Designing a minibinder against an archaeal peptidase A2 domain protein

The target was a peptidase A2 domain-containing protein from a Candidatus Bathyarchaeota archaeon, and the starting binder was a 79-residue miniprotein.

Target sequence: MVAPMDISERIARLKACKRMKTMRIYGWIIAFSHVGSFQASAARALIDVGADVAIVGSEDKGEILISIRSSNEFYNRTDVHLGRDIASPLGNLLQGIGGGHTTSAGVNGAGDLETAFKYAAKMLKEKLRNHPRQ

Starting binder sequence: MSESDGKVSPEERARKDAALIERLERLIKAAEEGPDKFAAAVKESGDPLAQVGADQSFEERLEFIREQLEILRERQRRR

Predicted starting complex, target first:
């Protein structure tokens, strides 16, 4: 039996769903959202409800924390490696550090969250040009 | 004196990297006490790098953290 999820984490996941903004990039559904804590769990929640890639962050006193998740289908069809292709270069642009694996990545950086999301969207557009969802 | 236009000063970046190094080193120490201690420490950390791979094996998660730690340590050495 899996332990019940803490109520703070449950609320963060619900807030992320309520606040999410989606865009279509060559047919793939990219969800952006923000929550003050539990960004990784919130990003997984957005994948669970239907996003192909979920990018959830927080901004506090100039520090940016971002969790990035994608579905296995997205990786298998696009070969986009979230750590190598998105999080690492994003970390560099935000004067911080980013990294991760094929479907799970994180970024610690500086600046404002809206600008960070624009960078991520641009990187995804560049990586997905030849991999439309169809 | 740091500029205020969203750019982090070299001194502030060094302090942030040092703090992250300390957090990652604590995770490595927790791993020496076993997978359960490591998993609890990762969940408590709140840092998105520390939470990458929550659904991966203990060994895979530890390897990732060591890789990030080495990147940060090399950055500090160049300062």
């Amino acid at each position: 039996m899996v332990a019940p999820m803490d109520i703070s984490e449950r609320i963060a996941r619900l807030k992320a769903c309520k606040r999410m903004k989606t865009m279509r990039i060559y047919g793939w559904i990219i969800a952006f959202s923000h929550v003050g804590s539990f960004q990784a769990s919130a990003a997984r929640a957005l994948i669970d409800v239907g996003a192909d890639v979920a990018i959830v962050g927080s901004e506090d006193k100039g520090e940016i924390l971002i969790s990035i998740r994608s579905s296995n289908e997205f990786y298998n069809r696009t070969d986009v490696h979230l750590g190598r292709d998105i999080a690492s270069p994003l970390g560099n642009l935000l004067q911080g550090i980013g990294g991760g694996h094929t479907t799970s990545a994180g970024v610690n950086g500086a600046g404002d969250l809206e600008t960070a999301f624009k960078y991520a969207a641009k990187m995804l557009k560049e990586k997905l040009r030849n991999h439309p969802r169809q | 004196m740091s500029e205020s236009d969203g750019k982090v000063s070299p001194e502030e970046r060094a302090r942030k990297d040092a703090a992250l190094i300390e957090r990652l080193e604590r995770l490595i120490k927790a791993a020496e006490e076993g997978p359960d201690k490591f998993a609890a420490a990762v969940k408590e950390s709140g840092d998105p790098l520390a939470q990458v791979g929550a659904d991966q094996s203990f060994e895979e998660r530890l390897e990732f953290i060591r890789e990030q730690l080495e990147i940060l340590r090399e950055r500090q050495r160049r300062r």

The site centered on a glycine-rich stretch of the target, from Gln95 to Ala110, and a neighboring strand running from Glu63 to Arg69. The binder met it mainly with a loop spanning residues 47 to 56 and with its third helix. All structures and binding changes described here came from computer predictions rather than laboratory measurements. Each design was made from the current lead, initially the starting binder, and compared with it.

The first design, L72K, was expected to reduce affinity sharply. Leu72, in the binder's third helix, had rested against target Ile97, and with lysine the complex could no longer be modelled reliably. A charged side chain was probably a poor partner for the nonpolar isoleucine.

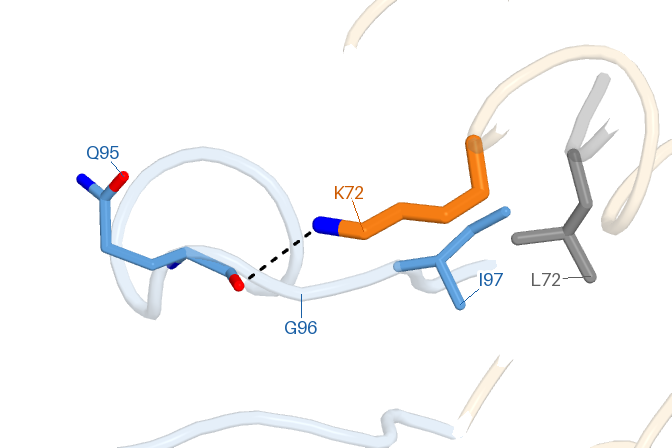
L72K near target Gln95, Gly96 and Ile97, with the old side chain in gray, the new one in orange and target residues in blue. In every panel, a dashed line is a polar contact in that particular model; some don't hold up in repeat predictions, and the text doesn't count them.

V52L was expected to give a much weaker binder. Val52, in the binder's loop, had nestled against target Gly100, His101, Ser104 and Ala105, whereas the leucine design had no dependable binding mode. Leucine is just as nonpolar but reaches farther, which suggested that space here was tight.

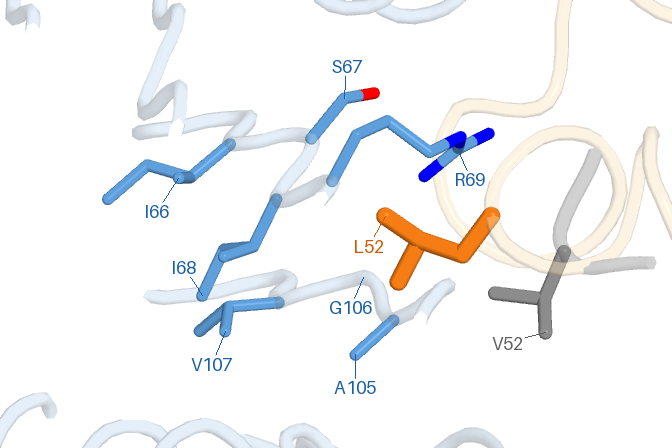
V52L laid onto the earlier design's pose, with target Ile66 to Arg69 and Ala105 to Val107.

With R75Y, affinity was expected to fall. Arg75 in the third helix had donated a hydrogen bond to the backbone of target Gly96, which tyrosine only grazed. Losing that bond was the likely cost, even though binder Arg13 gained one to the backbone of target Gln95 and binder Leu20 settled against target Asn108.

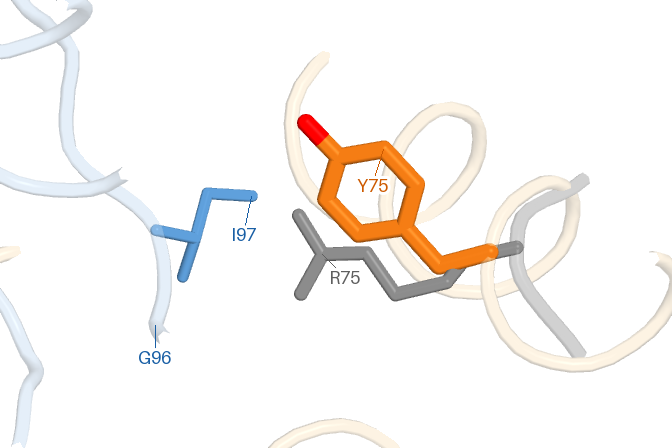
R75Y beside target Gly96 and Ile97.

The pair P48E/L72Y was expected to weaken binding greatly. Binder Pro48 had lain against target Leu65, and Leu72 against target Ile97, but the new design could not be placed with confidence. Either the charge and flexibility of glutamate in the loop or the bulk of tyrosine in the helix could have been responsible.

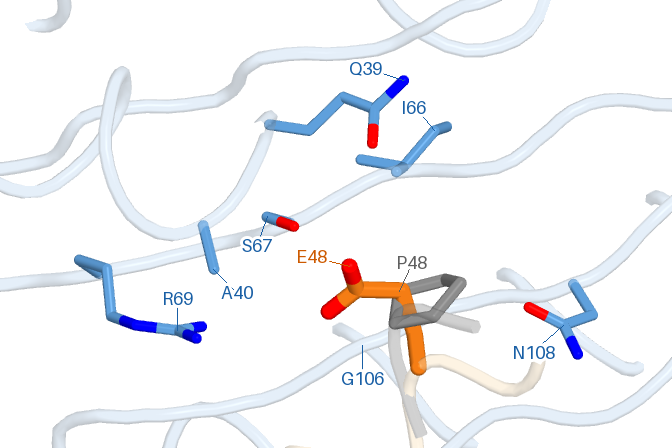
P48E with target residues including Ile66, Ser67, Arg69 and Asn108.

R23Y/G53L was expected to be a far weaker binder, and its orientation on the target was uncertain. Arg23 in the first helix had only brushed target Asn108, while Gly53 in the loop had made a backbone hydrogen bond to target Ser104. A side chain at position 53 may have crowded that close approach, although the two substitutions were not tested separately.

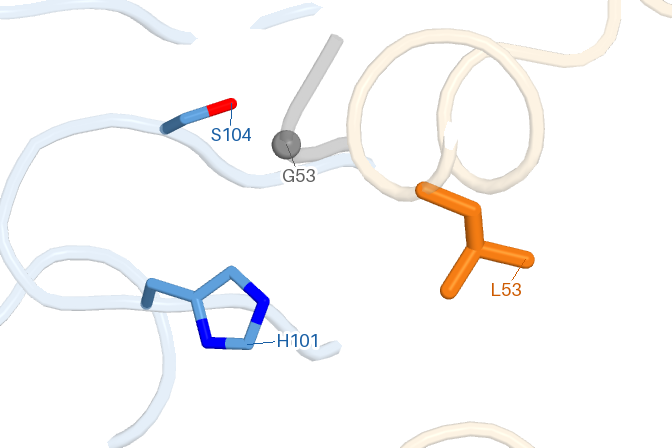
G53L laid onto the earlier design's pose, beside target His101 and Ser104.

K7R/V8I was expected to enhance affinity. Near the binder's N-terminus, Lys7 had scarcely reached target Gln95, and Val8 had only skimmed Gln95 and Ala110. Now Arg7 lay against Gln95 and Ile8 against Ala110, and binder Arg13 gained a hydrogen bond to the Gln95 backbone. Slightly larger side chains of the same character seemed to close gaps at the edge of the site, though neither could be credited alone. This design became the current lead.

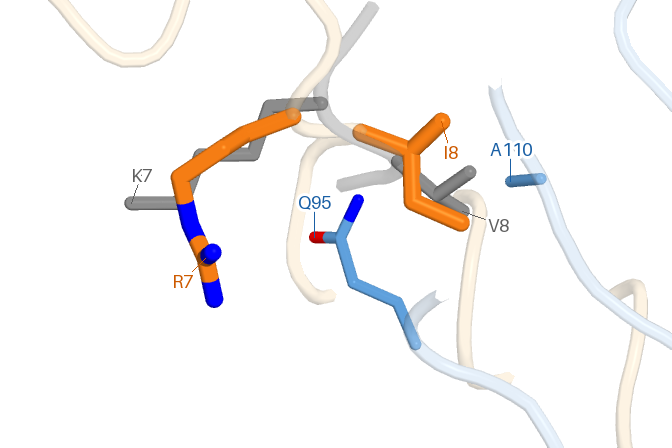
K7R/V8I beside target Gln95 and Ala110.

For G6T/F64S, a large loss of affinity was expected. Binder Gly6 had made only glancing contact with target Gln95, but Phe64 in the third helix had covered target Gly99, Gly100 and His101. No reliable complex emerged. Glycines leave the backbone exposed for a flat ring to lie on, so replacing the ring with a small polar serine was a plausible cause, although Thr6 may have contributed.

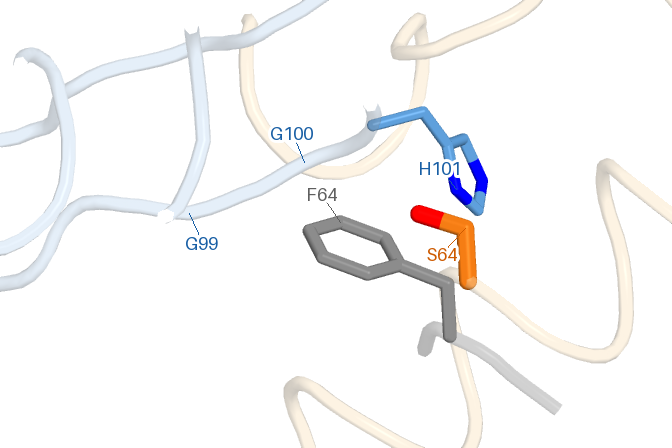
F64S beside target Gly99, Gly100 and His101.

L72M was expected to be a weaker binder than the current lead. Methionine kept leucine's contact with target Ile97, but binder Phe64 lost touch with target His101, and binder Arg13 lost its bond to target Gln95. Nonpolar character apparently preserved the binding mode, while the branched leucine may have seated the helix better.

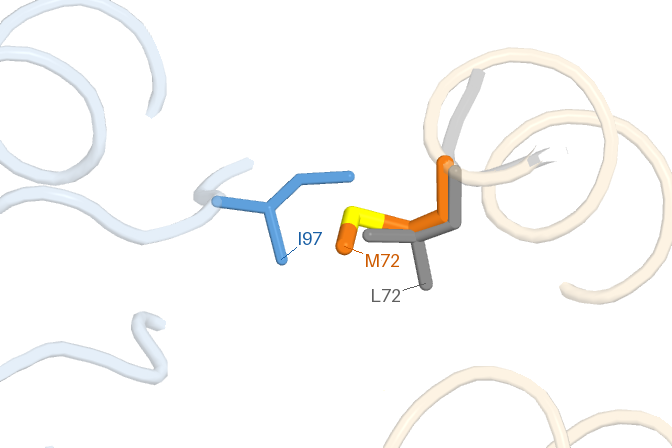
L72M beside target Ile97.

K16L/Q68E was expected to reduce affinity. In the first helix, Lys16 had been at the fringe of target Glu63, and leucine only grazed Glu63 and Ala110. In the third helix, Gln68 had brushed target Ile97 and Gly98, and glutamate pressed more closely on Ile97. The binder's loop gained contacts with target Asn108 and Gly99, while the Arg13 bond was lost. Removing a positive charge near Glu63 or placing a negative one against Ile97 may have outweighed the added packing.

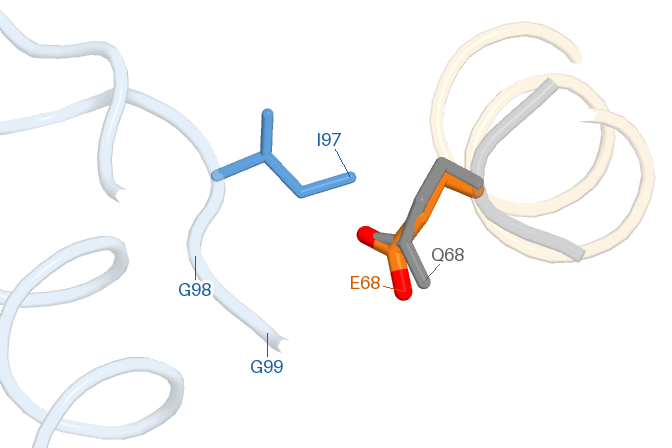
Q68E beside target Ile97, Gly98 and Gly99.

A much weaker binder was expected from L72Q. Leucine's contact with target Ile97 gave way to an unreliable model of the complex. Glutamine is uncharged, so together with the lysine and methionine results this suggested that polarity itself was unwelcome here.

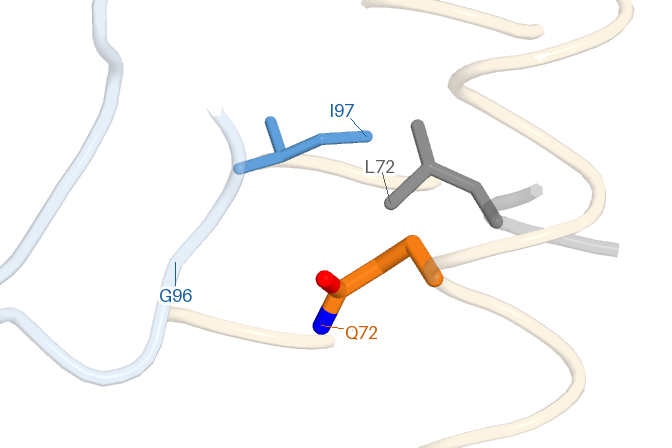
L72Q beside target Gly96 and Ile97.

V52F was expected to lower affinity steeply. In the current lead, valine had fitted against target Gly100, His101 and Ala105, but phenylalanine left the binder without a well-defined placement. As with leucine, the side chain was probably too large for the space.

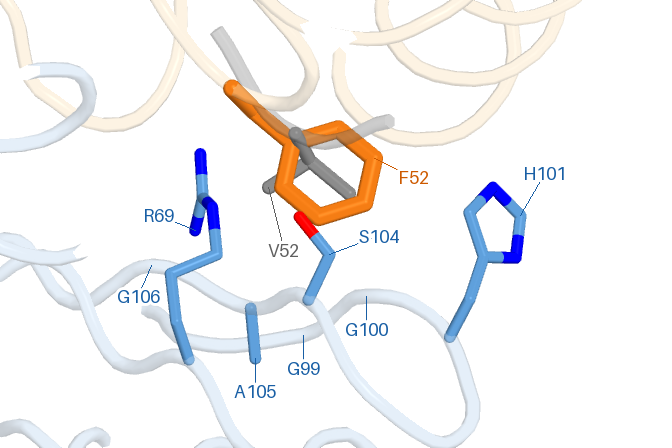
V52F with target Arg69, Gly99 to His101 and Ser104 to Gly106.

L49F was expected to reduce affinity considerably. Leu49 in the binder's loop had touched target Gly98, and phenylalanine spread to Ile97 and Gly106 as well. However, neighboring Pro48 lost contact with target Ile66, so the ring may have gained its extra surface by displacing the loop.

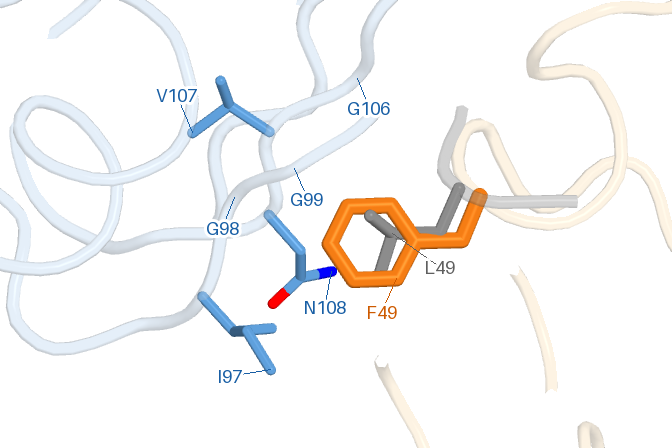
L49F with target Ile97 to Gly99 and Gly106 to Asn108.

P48E/V52L was expected to bind far more weakly. Binder Pro48 had rested on target Leu65 and Ile66, and Val52 on target Gly100, His101 and Ala105, but the new complex was too uncertain to interpret. V52L alone had already had this effect in the starting binder, so the result said little about glutamate at position 48.

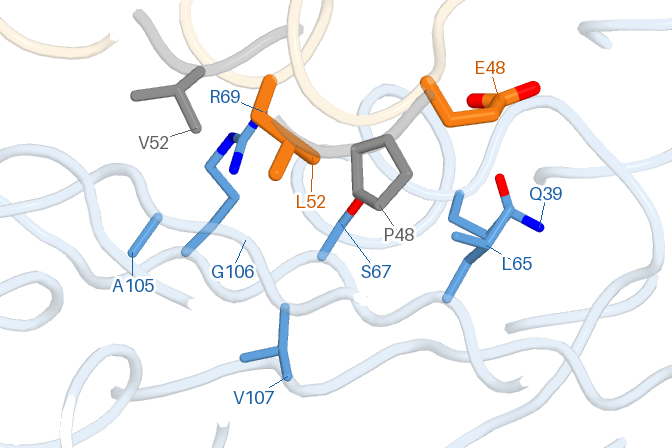
P48E/V52L with target residues including Leu65, Ser67, Arg69 and Ala105 to Val107.

K16R was expected to yield a stronger binder. Where lysine in the first helix had hardly reached target Glu63, arginine lay against target Ala110. It kept the positive charge while offering a broader, flat end group, which may have improved the fit. Binder Arg13 lost its hydrogen bond to target Gln95, suggesting that this bond was dispensable. The design became the current lead, carrying K7R/V8I/K16R.

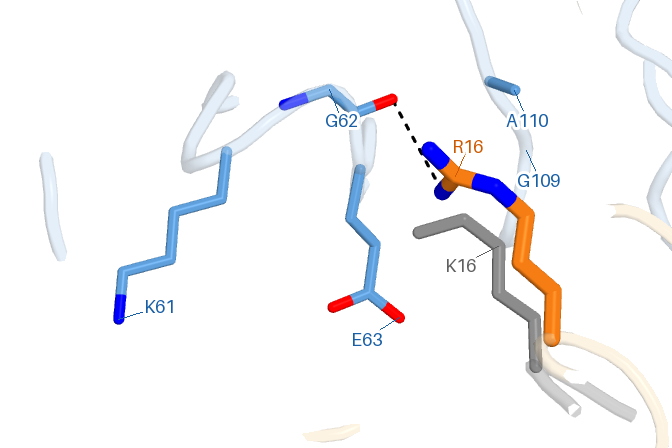
K16R with target Lys61 to Glu63, Gly109 and Ala110.

L49F, made this time in the new lead, was expected to reduce affinity. The ring again extended leucine's contact with target Gly98 to Ile97 and Gly106, while binder Val52 lost contact with target Gly100. In both backgrounds, extra bulk at position 49 appeared to unsettle another part of the loop.

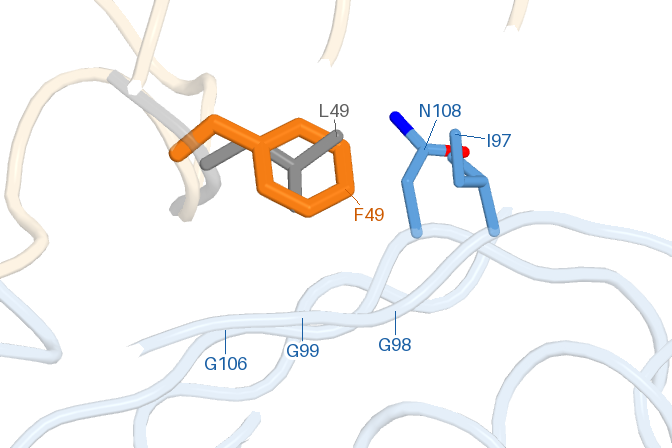
L49F with target Ile97 to Gly99, Gly106 and Asn108.

D47E was expected to enhance affinity greatly. Asp47 in the binder's loop had hydrogen-bonded to target Asn108 in the starting design but made only slight contact in the current lead. Glutamate, longer by one methylene group, formed that bond. Binder Lys43 also came against target Phe38, and Val52 regained contact with target Ser104. The added reach probably helped seat the loop, enough to offset bringing a negative charge near target Glu63. The substitution was kept.

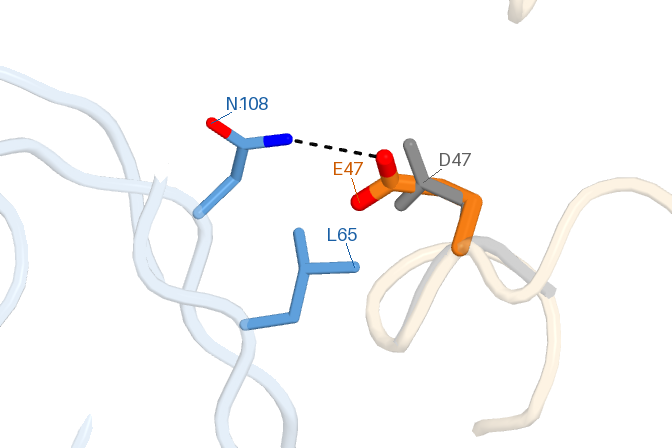
D47E beside target Leu65 and Asn108.

The best design overall therefore carried K7R/V8I/K16R/D47E. It was expected to be a much stronger binder than the starting design, and its interface was predicted with confidence. In that model, binder Arg16 also hydrogen-bonded to the backbone of target Gly109, and binder Arg23 formed a salt bridge with target Glu63, perhaps easing the repulsion from Glu47.

Final binder sequence: MSESDGRISPEERARRDAALIERLERLIKAAEEGPDKFAAAVKESGEPLAQVGADQSFEERLEFIREQLEILRERQRRR

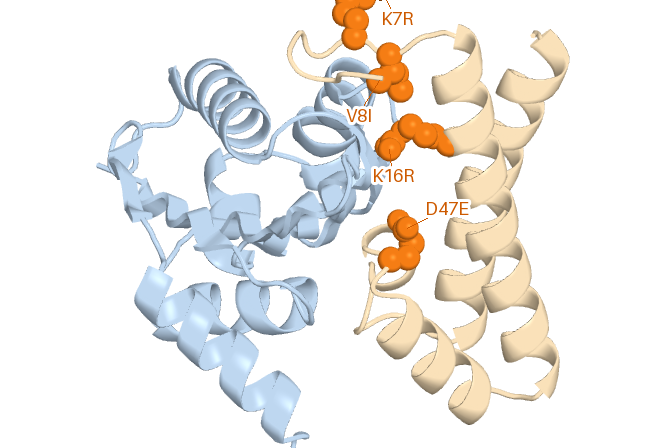
The final complex, with the target in pale blue, the binder in pale orange and the side chains that differ from the start as orange spheres.

For this target, the predictions favored a closely fitted nonpolar core. In the binder's loop, that meant a compact valine at position 52 against target Gly100, His101, Ser104 and Ala105, and leucine at 49 over target Gly98. In the third helix, it meant leucine at 72 against target Ile97 and arginine at 75 to reach the target's Gly96 backbone. Binder Pro48, Gly53 and Phe64 also looked worth keeping, although they were changed only in pairs.

Predicted gains came from conservative substitutions around that core: glutamate at 47 to reach target Asn108, arginine at 16 beside target Gly109 and Ala110, and arginine and isoleucine together at 7 and 8 near target Gln95 and Ala110. The predictions argued against larger side chains at 49 and 52, polar or charged ones at 72, and giving up the hydrogen bond from Arg75.